Researcher: The target is a vertebrate cytochrome c oxidase subunit: MAEDIKAKLENYRTAPFDARFPNQNQTRNCWSNYLDYHRCQKALDAKGVDNTPCDWYKRVYKSLCPMSWIEKWDDQREAGTFPGKI

The starting minibinder is: SVPEAYIEVLLELARAGDLRRIDLLSKLAVKEFSAVDPRAMLVELDRMRREAFRRARSFSSSDHRLITRFFNYIKDSFEIMARLPQ

The two are predicted to dock like this:
Amino acid sequence: MAEDIKAKLENYRTAPFDARFPNQNQTRNCWSNYLDYHRCQKALDAKGVDNTPCDWYKRVYKSLCPMSWIEKWDDQREAGTFPGKI
Amino acid sequence: SVPEAYIEVLLELARAGDLRRIDLLSKLAVKEFSAVDPRAMLVELDRMRREAFRRARSFSSSDHRLITRFFNYIKDSFEIMARLPQ
């Protein structure tokens, strides 16, 4: 258990620095990129164009956000109860 | 348990004075300590902090500052999460 954590420390890679979120704490960066991914998808889908450029936002929020929160937000979006403005 | 394993690694890193790894450990903990309710996580985090300081009673003041830094990062993260739209 402790050895698993030590191994994770050696392999953990965070998202690159983002000047919008210069502070040590990256929770707002997590939230912002989650919103941006889904806003980007909505916008490009409405135009009928390839939405793969949005995937950068997904890679960022997957790096920063707690996994259970991503699952919760995904469930809320599917249920129509997501509290964020998309 | 996962919380006990984190305390074990934290105290080892604090004794080593390893600021860089303590900062990484706090980011990893935010990703892994994800409960659906961030307010419930703050209660559990306080229990972990009390146990960590109980075990570190004989540690130096500089070690205690590193332990405090770890818990403050996680606490700040979950406080921000608790204020996100629900």
């Amino acid at each position: 258990m402790a050895e698993d954590i030590k191994a994770k420390l050696e392999n953990y890679r965070t998202a690159p620095f983002d000047a919008r979120f210069p502070n040590q704490n990256q929770t707002r960066n997590c939230w912002s990129n989650y919103l941006d991914y889904h806003r980007c998808q909505k916008a490009l889908d409405a135009k009928g164009v390839d939405n793969t450029p949005c995937d950068w936002y997904k890679r960022v929020y997957k790096s920063l956000c707690p996994m259970s929160w991503i699952e919760k937000w995904d469930d809320q979006r599917e249920a129509g109860t997501f509290p964020g403005k998309i | 348990s996962v919380p006990e394993a984190y305390i074990e690694v934290l105290l080892e890193l604090a004794r080593a004075g390893d600021l860089r790894r303590i900062d990484l450990l706090s980011k990893l903990a935010v990703k892994e300590f994800s409960a659906v309710d961030p307010r419930a996580m703050l209660v559990e985090l306080d229990r972990m902090r009390r146990e960590a300081f109980r075990r570190a009673r004989s540690f130096s003041s500089s070690d205690h500052r590193l332990i405090t830094r770890f818990f403050n990062y996680i606490k700040d993260s979950f406080e921000i999460m608790a204020r996100l739209p629900q």

Modeller: All the structures and binding outcomes discussed here are computed predictions, not measurements.

Researcher: Do Glu12→Phe and Tyr73→Val in the binder give the target a stronger partner than the starting design?

Modeller: Yes, a stronger predicted partner, and this becomes the working design. In helix 1, Phe12 gives up a salt bridge to target Lys6. In helix 4, Val73 still rests against target Gln24 and Asn25, and that patch gains contacts from binder Asp23, Lys27 and Asp76. These may outweigh the lost bridge, but neither substitution can be credited alone.

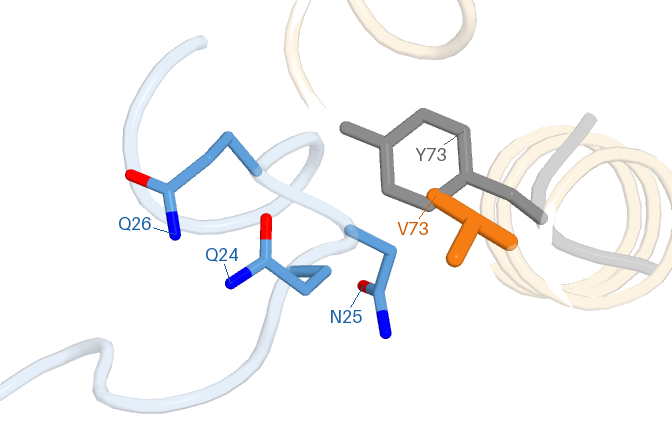
Tyr73→Val beside target Gln24, Asn25 and Gln26, with the old side chain gray, the new one orange and target residues blue. Each close-up shows one of several predicted models, with close polar atoms joined by dashes; the text counts only contacts that most of the models share.

Researcher: Is the variant with Ser1→Arg and Val73→Ala better, worse or the same for binding?

Modeller: Worse, by prediction. Binder residue 1 only grazes target Met1 either way. Ala73 loses hold of target Gln24 and Asn25, perhaps because a methyl group is too short to reach, and binder Lys27 loses its hydrogen bond to that glutamine.

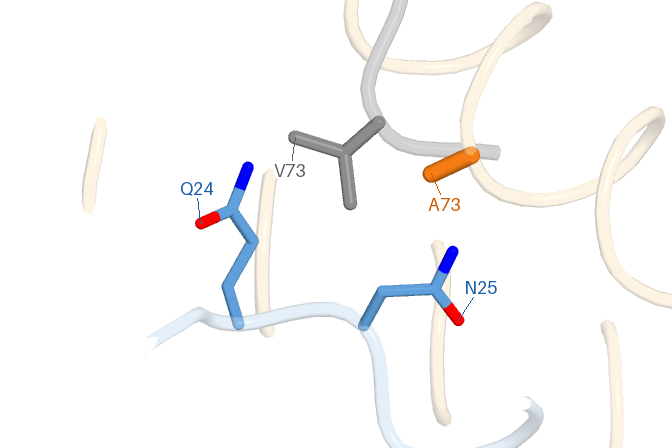
Val73→Ala beside target Gln24 and Asn25.

Researcher: Do Ser1→Ile and Val73→His sacrifice binding strength?

Modeller: Yes, predicted strength is sacrificed. Ile1 makes no lasting contact, His73 only brushes target Gln24, and binder Lys27 again loses its hydrogen bond. The polar imidazole may fit this patch less well than valine.

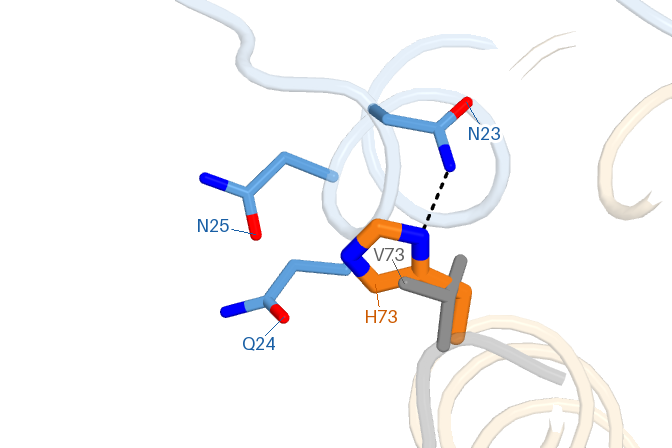
Val73→His beside target Asn23, Gln24 and Asn25.

Researcher: Is combining Ala5→Phe, Arg69→Ser, Val73→Ser and Ile80→Asn harmful or helpful?

Modeller: Very harmful, apparently, with no reliable bound arrangement predicted. In the working design, Ala5 nestles against target Met1, Ala2 and Ile5, Arg69 skims target Gln24, and Val73 and Ile80 cover target Gln24, Asn25, Thr27 and Arg28. Crowding at helix 1 or lost nonpolar packing along helix 4 could be responsible.

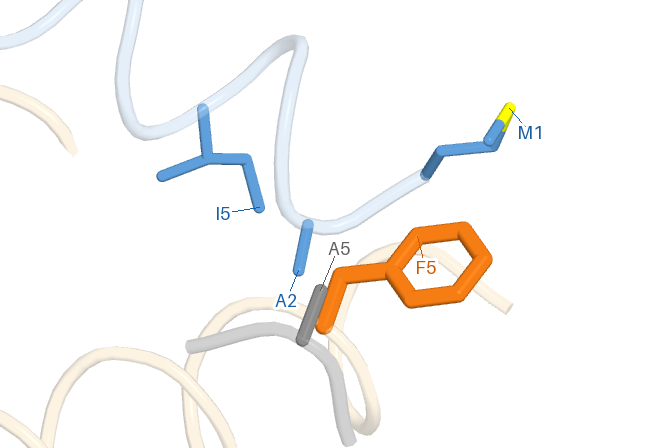
Ala5→Phe beside target Met1, Ala2 and Ile5.

Researcher: Following Val36→Tyr and Gln86→Met, how does the binder compare with the working design?

Modeller: It is predicted to bind far worse. In the loop after helix 2, Tyr36 loses valine's faint contact with target Trp69 and Lys72, while the terminal Met86 settles against that lysine. Elsewhere, hydrogen bonds to target Gln24 and Lys62 give way to others at Ser68 and Trp69. These exchanges do not explain so large a drop.

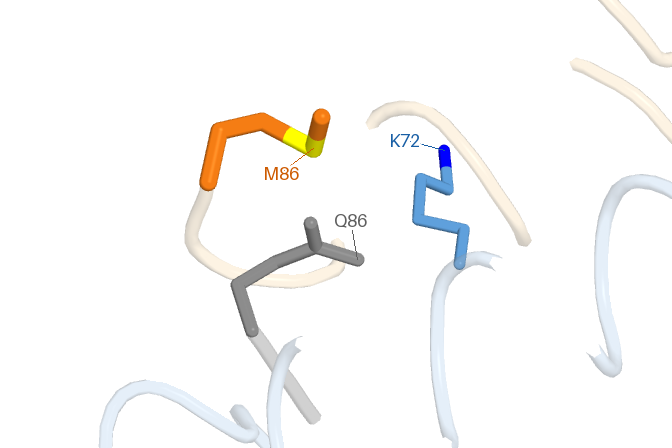
Gln86→Met beside target Lys72, with the old binder laid onto the new pose.

Researcher: Do Ala35→Phe and Pro85→Asp give the target a stronger partner?

Modeller: Yes, a stronger one in the model, and both are carried forward. At the end of helix 4, Asp85 trades proline's packing against target Trp31 and Pro83 for a salt bridge to target Lys72. Phe35 loses a backbone hydrogen bond to target Trp69, but binder Val30 now meets that tryptophan and binder Ser34 bonds to target Ser68. The charge pair and the adjusted loop may both contribute.

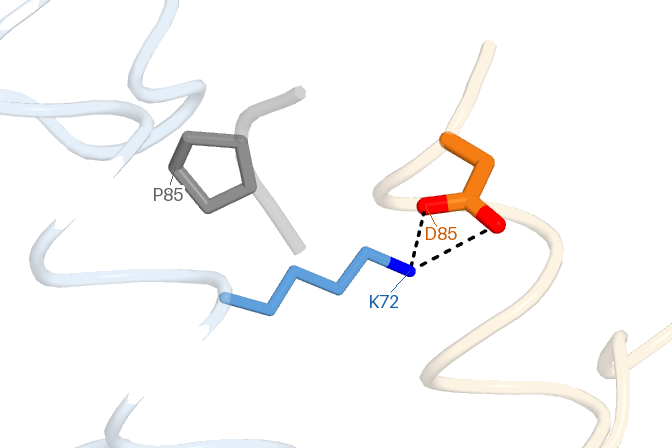
Pro85→Asp beside target Lys72, with the old binder laid onto the new pose.

Researcher: Is the design with Leu13→Gln and Val73→Phe better, worse or the same?

Modeller: About the same in predicted binding, so neither is kept. Binder residue 13 stays at the fringe of target Leu9. Phe73 maintains contact with target Gln24 and Asn25 and adds a backbone hydrogen bond to the latter, suggesting that this patch has room for an aromatic ring.

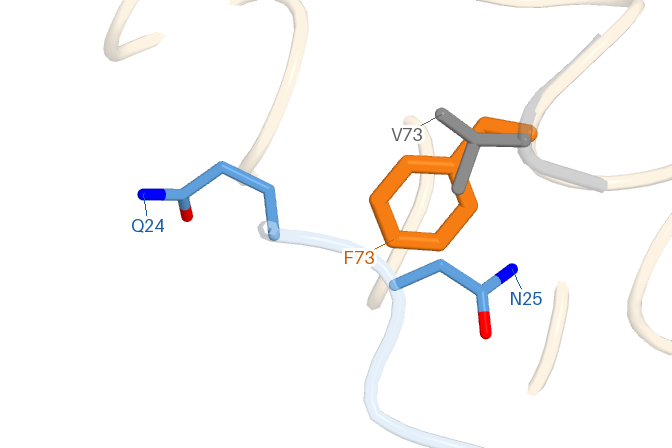
Val73→Phe beside target Gln24 and Asn25.

Researcher: Do Leu25→Phe and Ser34→Asp cost binding strength?

Modeller: Yes, modelled strength falls. Phe25, in helix 2, reaches target Ile5 as well as Leu9. However, Asp34 loses serine's hydrogen bonds to target Ser68 and Trp69 and its fit against target Pro66 and Trp69. A carboxylate, costly to strip of water, probably sits poorly in this close-fitting loop.

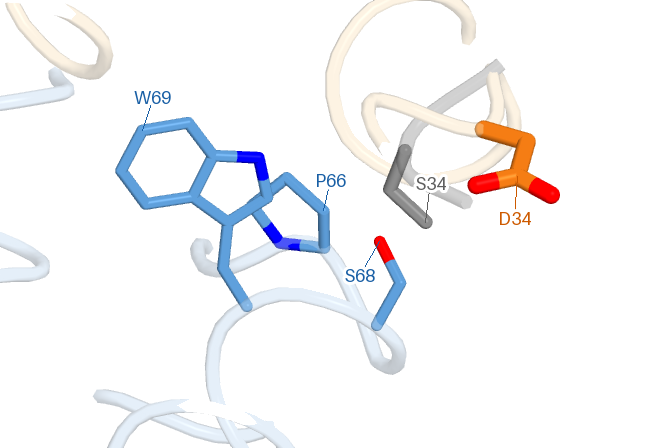
Ser34→Asp beside target Pro66, Ser68 and Trp69.

Researcher: Are Ser34→Ala and Ile80→Phe harmful or helpful?

Modeller: Helpful, the predictions suggest, and both join the working design. Ala34 stays against target Pro66 and Trp69 and makes backbone hydrogen bonds with target Ser68 and Trp69, so the hydroxyl seems dispensable. Phe80 keeps isoleucine's contacts with target Thr27 and Arg28 and extends to Trp31, plausibly adding useful aromatic packing.

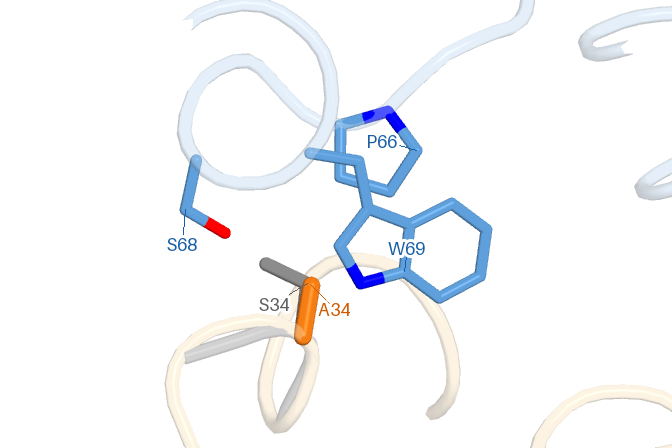
Ser34→Ala beside target Pro66, Ser68 and Trp69.

Researcher: After Asp23→Ser and Leu84→Tyr, how does binding compare?

Modeller: It is computed to be far worse. Ser23, in helix 2, loses aspartate's contact with target Gln24. Tyr84, in helix 4, still meets target Trp31 and Pro83 but no longer Trp73. Leucine's branched shape may fit these rings better than a flat phenol, although either substitution could drive the loss.

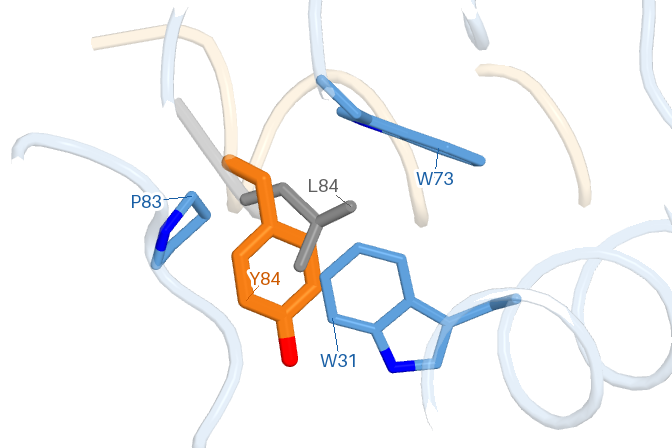
Leu84→Tyr beside target Trp31, Trp73 and Pro83.

Researcher: Do Phe12→Glu, Lys27→Asp, Lys31→His and Val73→Tyr make a stronger partner?

Modeller: Yes, a stronger partner is predicted, and all four are kept. In helix 2, Asp27 gives up lysine's contact with target Gln24 but gains a hydrogen bond to target Tyr12. His31 also bonds to that tyrosine, lies against target Pro66, and bonds to the target backbone at Leu64, where lysine used Ser63. Shorter polar side chains may be better placed to engage the tyrosine.

The other two restore starting residues. Glu12 regains the salt bridge to target Lys6, and Tyr73 contacts and hydrogen-bonds to target Gln24 and Asn25, where valine now reaches only Asn25. Since replacing this pair also accompanies a predicted gain in the first comparison, their own contributions remain uncertain.

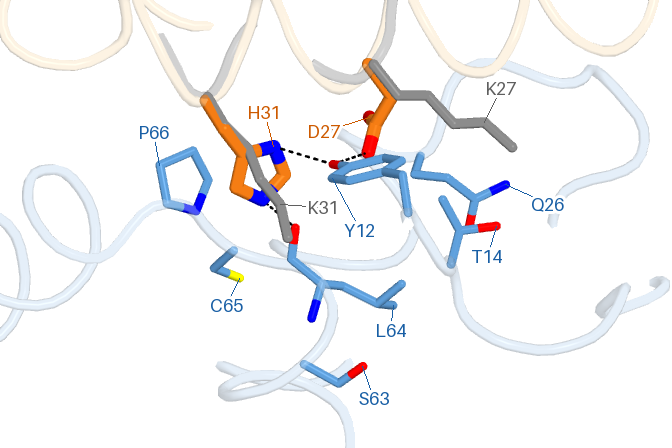
Lys27→Asp and Lys31→His near target Tyr12, Ser63, Leu64 and Pro66.

Researcher: Is the variant with Tyr6→Leu and Asp76→Glu better, worse or the same?

Modeller: About the same, as modelled, so the working design stands. In helix 1, Leu6 covers target Ile5 as tyrosine does. The longer Glu76, in helix 4, exchanges a salt bridge with target Arg28 for contact with target Asn25, possibly an even trade.

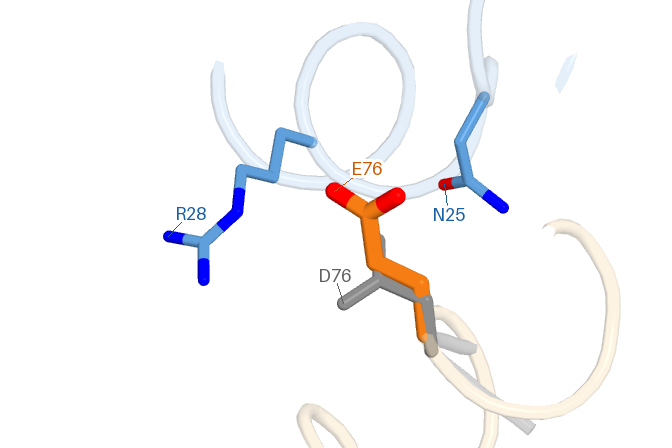
Asp76→Glu beside target Asn25 and Arg28.

Researcher: Do Arg21→Asn, Asp27→Thr, Leu28→Ile and Val30→Tyr sacrifice strength?

Modeller: Yes, a great deal of predicted strength. All lie in helix 2. Asn21 largely withdraws from target Leu9, and Thr27 touches target Tyr12 without aspartate's hydrogen bond. Ile28 adds contact with target Leu9 and Tyr30 with target Pro66, yet binder His31 and Ser77 lose hydrogen bonds to target Leu64 and Asn25, respectively. The extra packing seems not to repay the lost polar interactions.

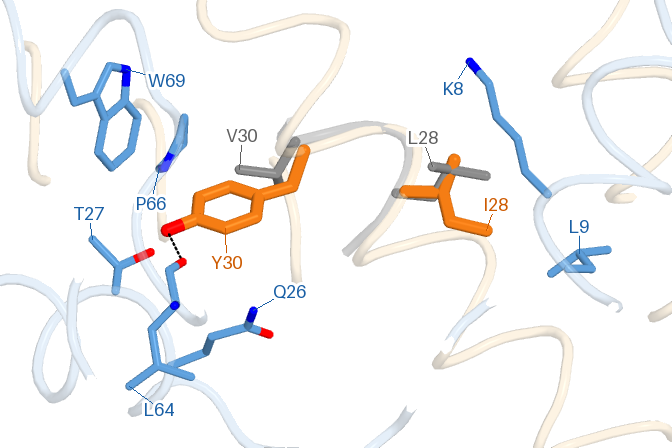
Val30→Tyr and Leu28→Ile near target Lys8, Leu9, Pro66 and Trp69.

Researcher: Are Asp27→Gln, Asp37→Glu, Phe78→Trp and Met81→Ile harmful or helpful?

Modeller: Very harmful, according to the prediction. Gln27 keeps the hydrogen bond to target Tyr12, and binder loop residue 37 has no stable contact either way. Trp78 engages target Trp69 more fully, and Ile81 adds target Thr27. Meanwhile, binder Asp76 loses its bridge to target Arg28, and binder Leu84 parts from target Trp73. Added bulk and branching may shift helix 4, but the contacts do not clearly account for the size of the loss.

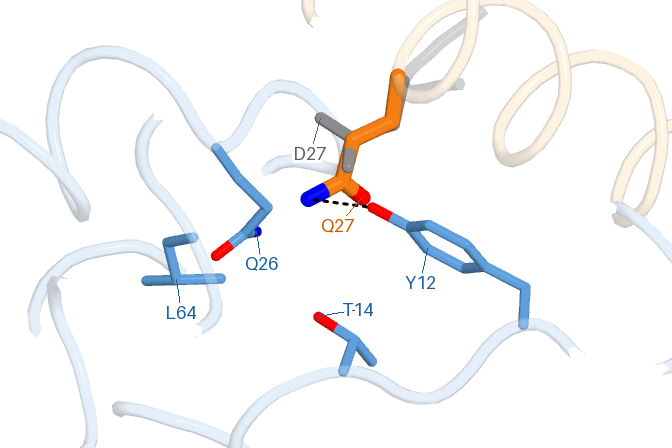
Asp27→Gln beside target Tyr12, Thr14, Gln26 and Leu64.

Researcher: Following Arg69→Thr and Met81→Arg, how does the binder compare?

Modeller: It is expected to bind worse. Thr69 gives up only a glancing contact with target Gln24. Met81 lies against target Trp69 and Trp73, whereas Arg81 keeps only Trp69 and brings positive charge near target Lys72, whose salt bridge with binder Asp85 disappears. Repulsion and poorer nonpolar packing are likely causes.

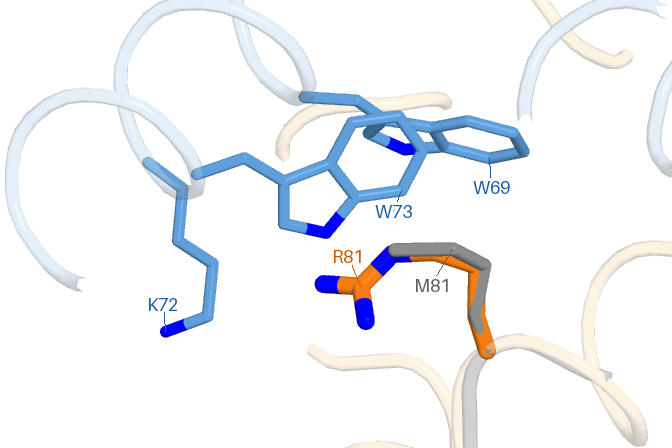
Met81→Arg beside target Trp69, Lys72 and Trp73.

Researcher: Do Val30→Ser, Ala34→Leu, Tyr73→Arg and Phe80→Ile give the target a stronger partner?

Modeller: No, a far weaker predicted one, whose placement is too uncertain to describe. The working design uses Val30 and Ala34 against target Trp69, Tyr73 against target Gln24 and Asn25, and Phe80 to reach target Trp31. Ile80 is tolerated in earlier designs, so suspicion falls more on the others: serine offers less nonpolar surface, leucine may crowd the loop, and arginine replaces a ring with a flexible charge.

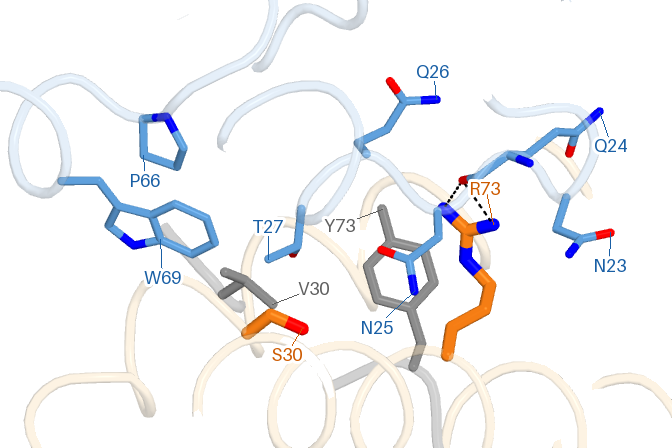
Tyr73→Arg and Val30→Ser near target Gln24, Asn25, Pro66 and Trp69.

Researcher: Is the design with Val9→Trp and His31→Val better, worse or the same?

Modeller: Worse in predicted binding, so neither is kept. In helix 1, Trp9 retains valine's contacts with target Ala2, Ile5 and Lys6, adding Leu9 and a hydrogen bond to the Ala2 backbone, but binder Glu12 loses its salt bridge. Val31 cannot make histidine's side-chain hydrogen bonds to target Tyr12 and Leu64, and binder Asp27 also loses its bond to the tyrosine. Those losses probably outweigh the new packing.

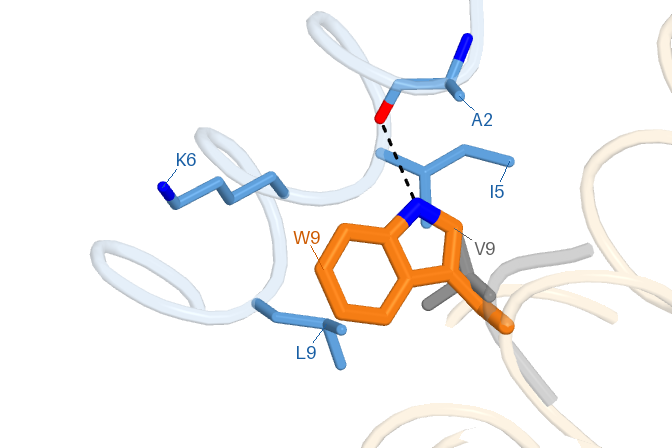
Val9→Trp beside target Ala2, Ile5, Lys6 and Leu9.

Researcher: Which design ranks best overall?

Modeller: The one differing from the start by Lys27→Asp, Lys31→His, Ser34→Ala, Ala35→Phe, Ile80→Phe and Pro85→Asp. It is predicted to bind far better than the start, with a confidently modelled interface.

Its sequence is: SVPEAYIEVLLELARAGDLRRIDLLSDLAVHEFAFVDPRAMLVELDRMRREAFRRARSFSSSDHRLITRFFNYIKDSFEFMARLDQ

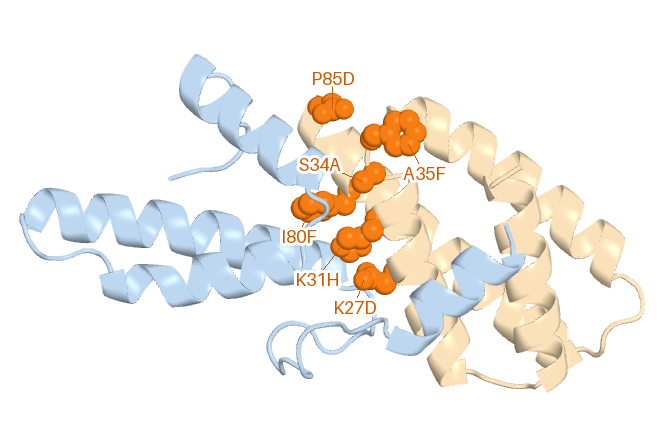
The whole final complex, with the target pale blue, the binder pale orange and side chains that differ from the start as orange spheres.

Researcher: What does this target want from a binder?

Modeller: The predictions favor nonpolar packing flanked by well-placed polar groups, though grouped substitutions make each preference an inference. In helices 1 and 2, binder Val9, Leu25 and Leu28 cover the target's first helix, while hydrogen-bonding side chains such as binder Asp27 and His31 engage target Tyr12. Binder position 34 suits a small, uncharged residue that allows backbone bonding with target Ser68 and Trp69.

On helix 4, they favor valine, phenylalanine or tyrosine at 73 against target Gln24 and Asn25, and hydrophobic Phe80, Met81 and Leu84 against the target's tryptophans. Acidic binder residues at 12, 32, 76 and 85 pair with target Lys6, Lys8, Arg28 and Lys72, respectively, though not every bridge appears essential.

In the binder, the predictions argue against alanine, serine, histidine or arginine at 73, charge or bulk at 34, positive charge at 81, tyrosine at 84, and extra packing that comes at the expense of the hydrogen bonds around target Tyr12.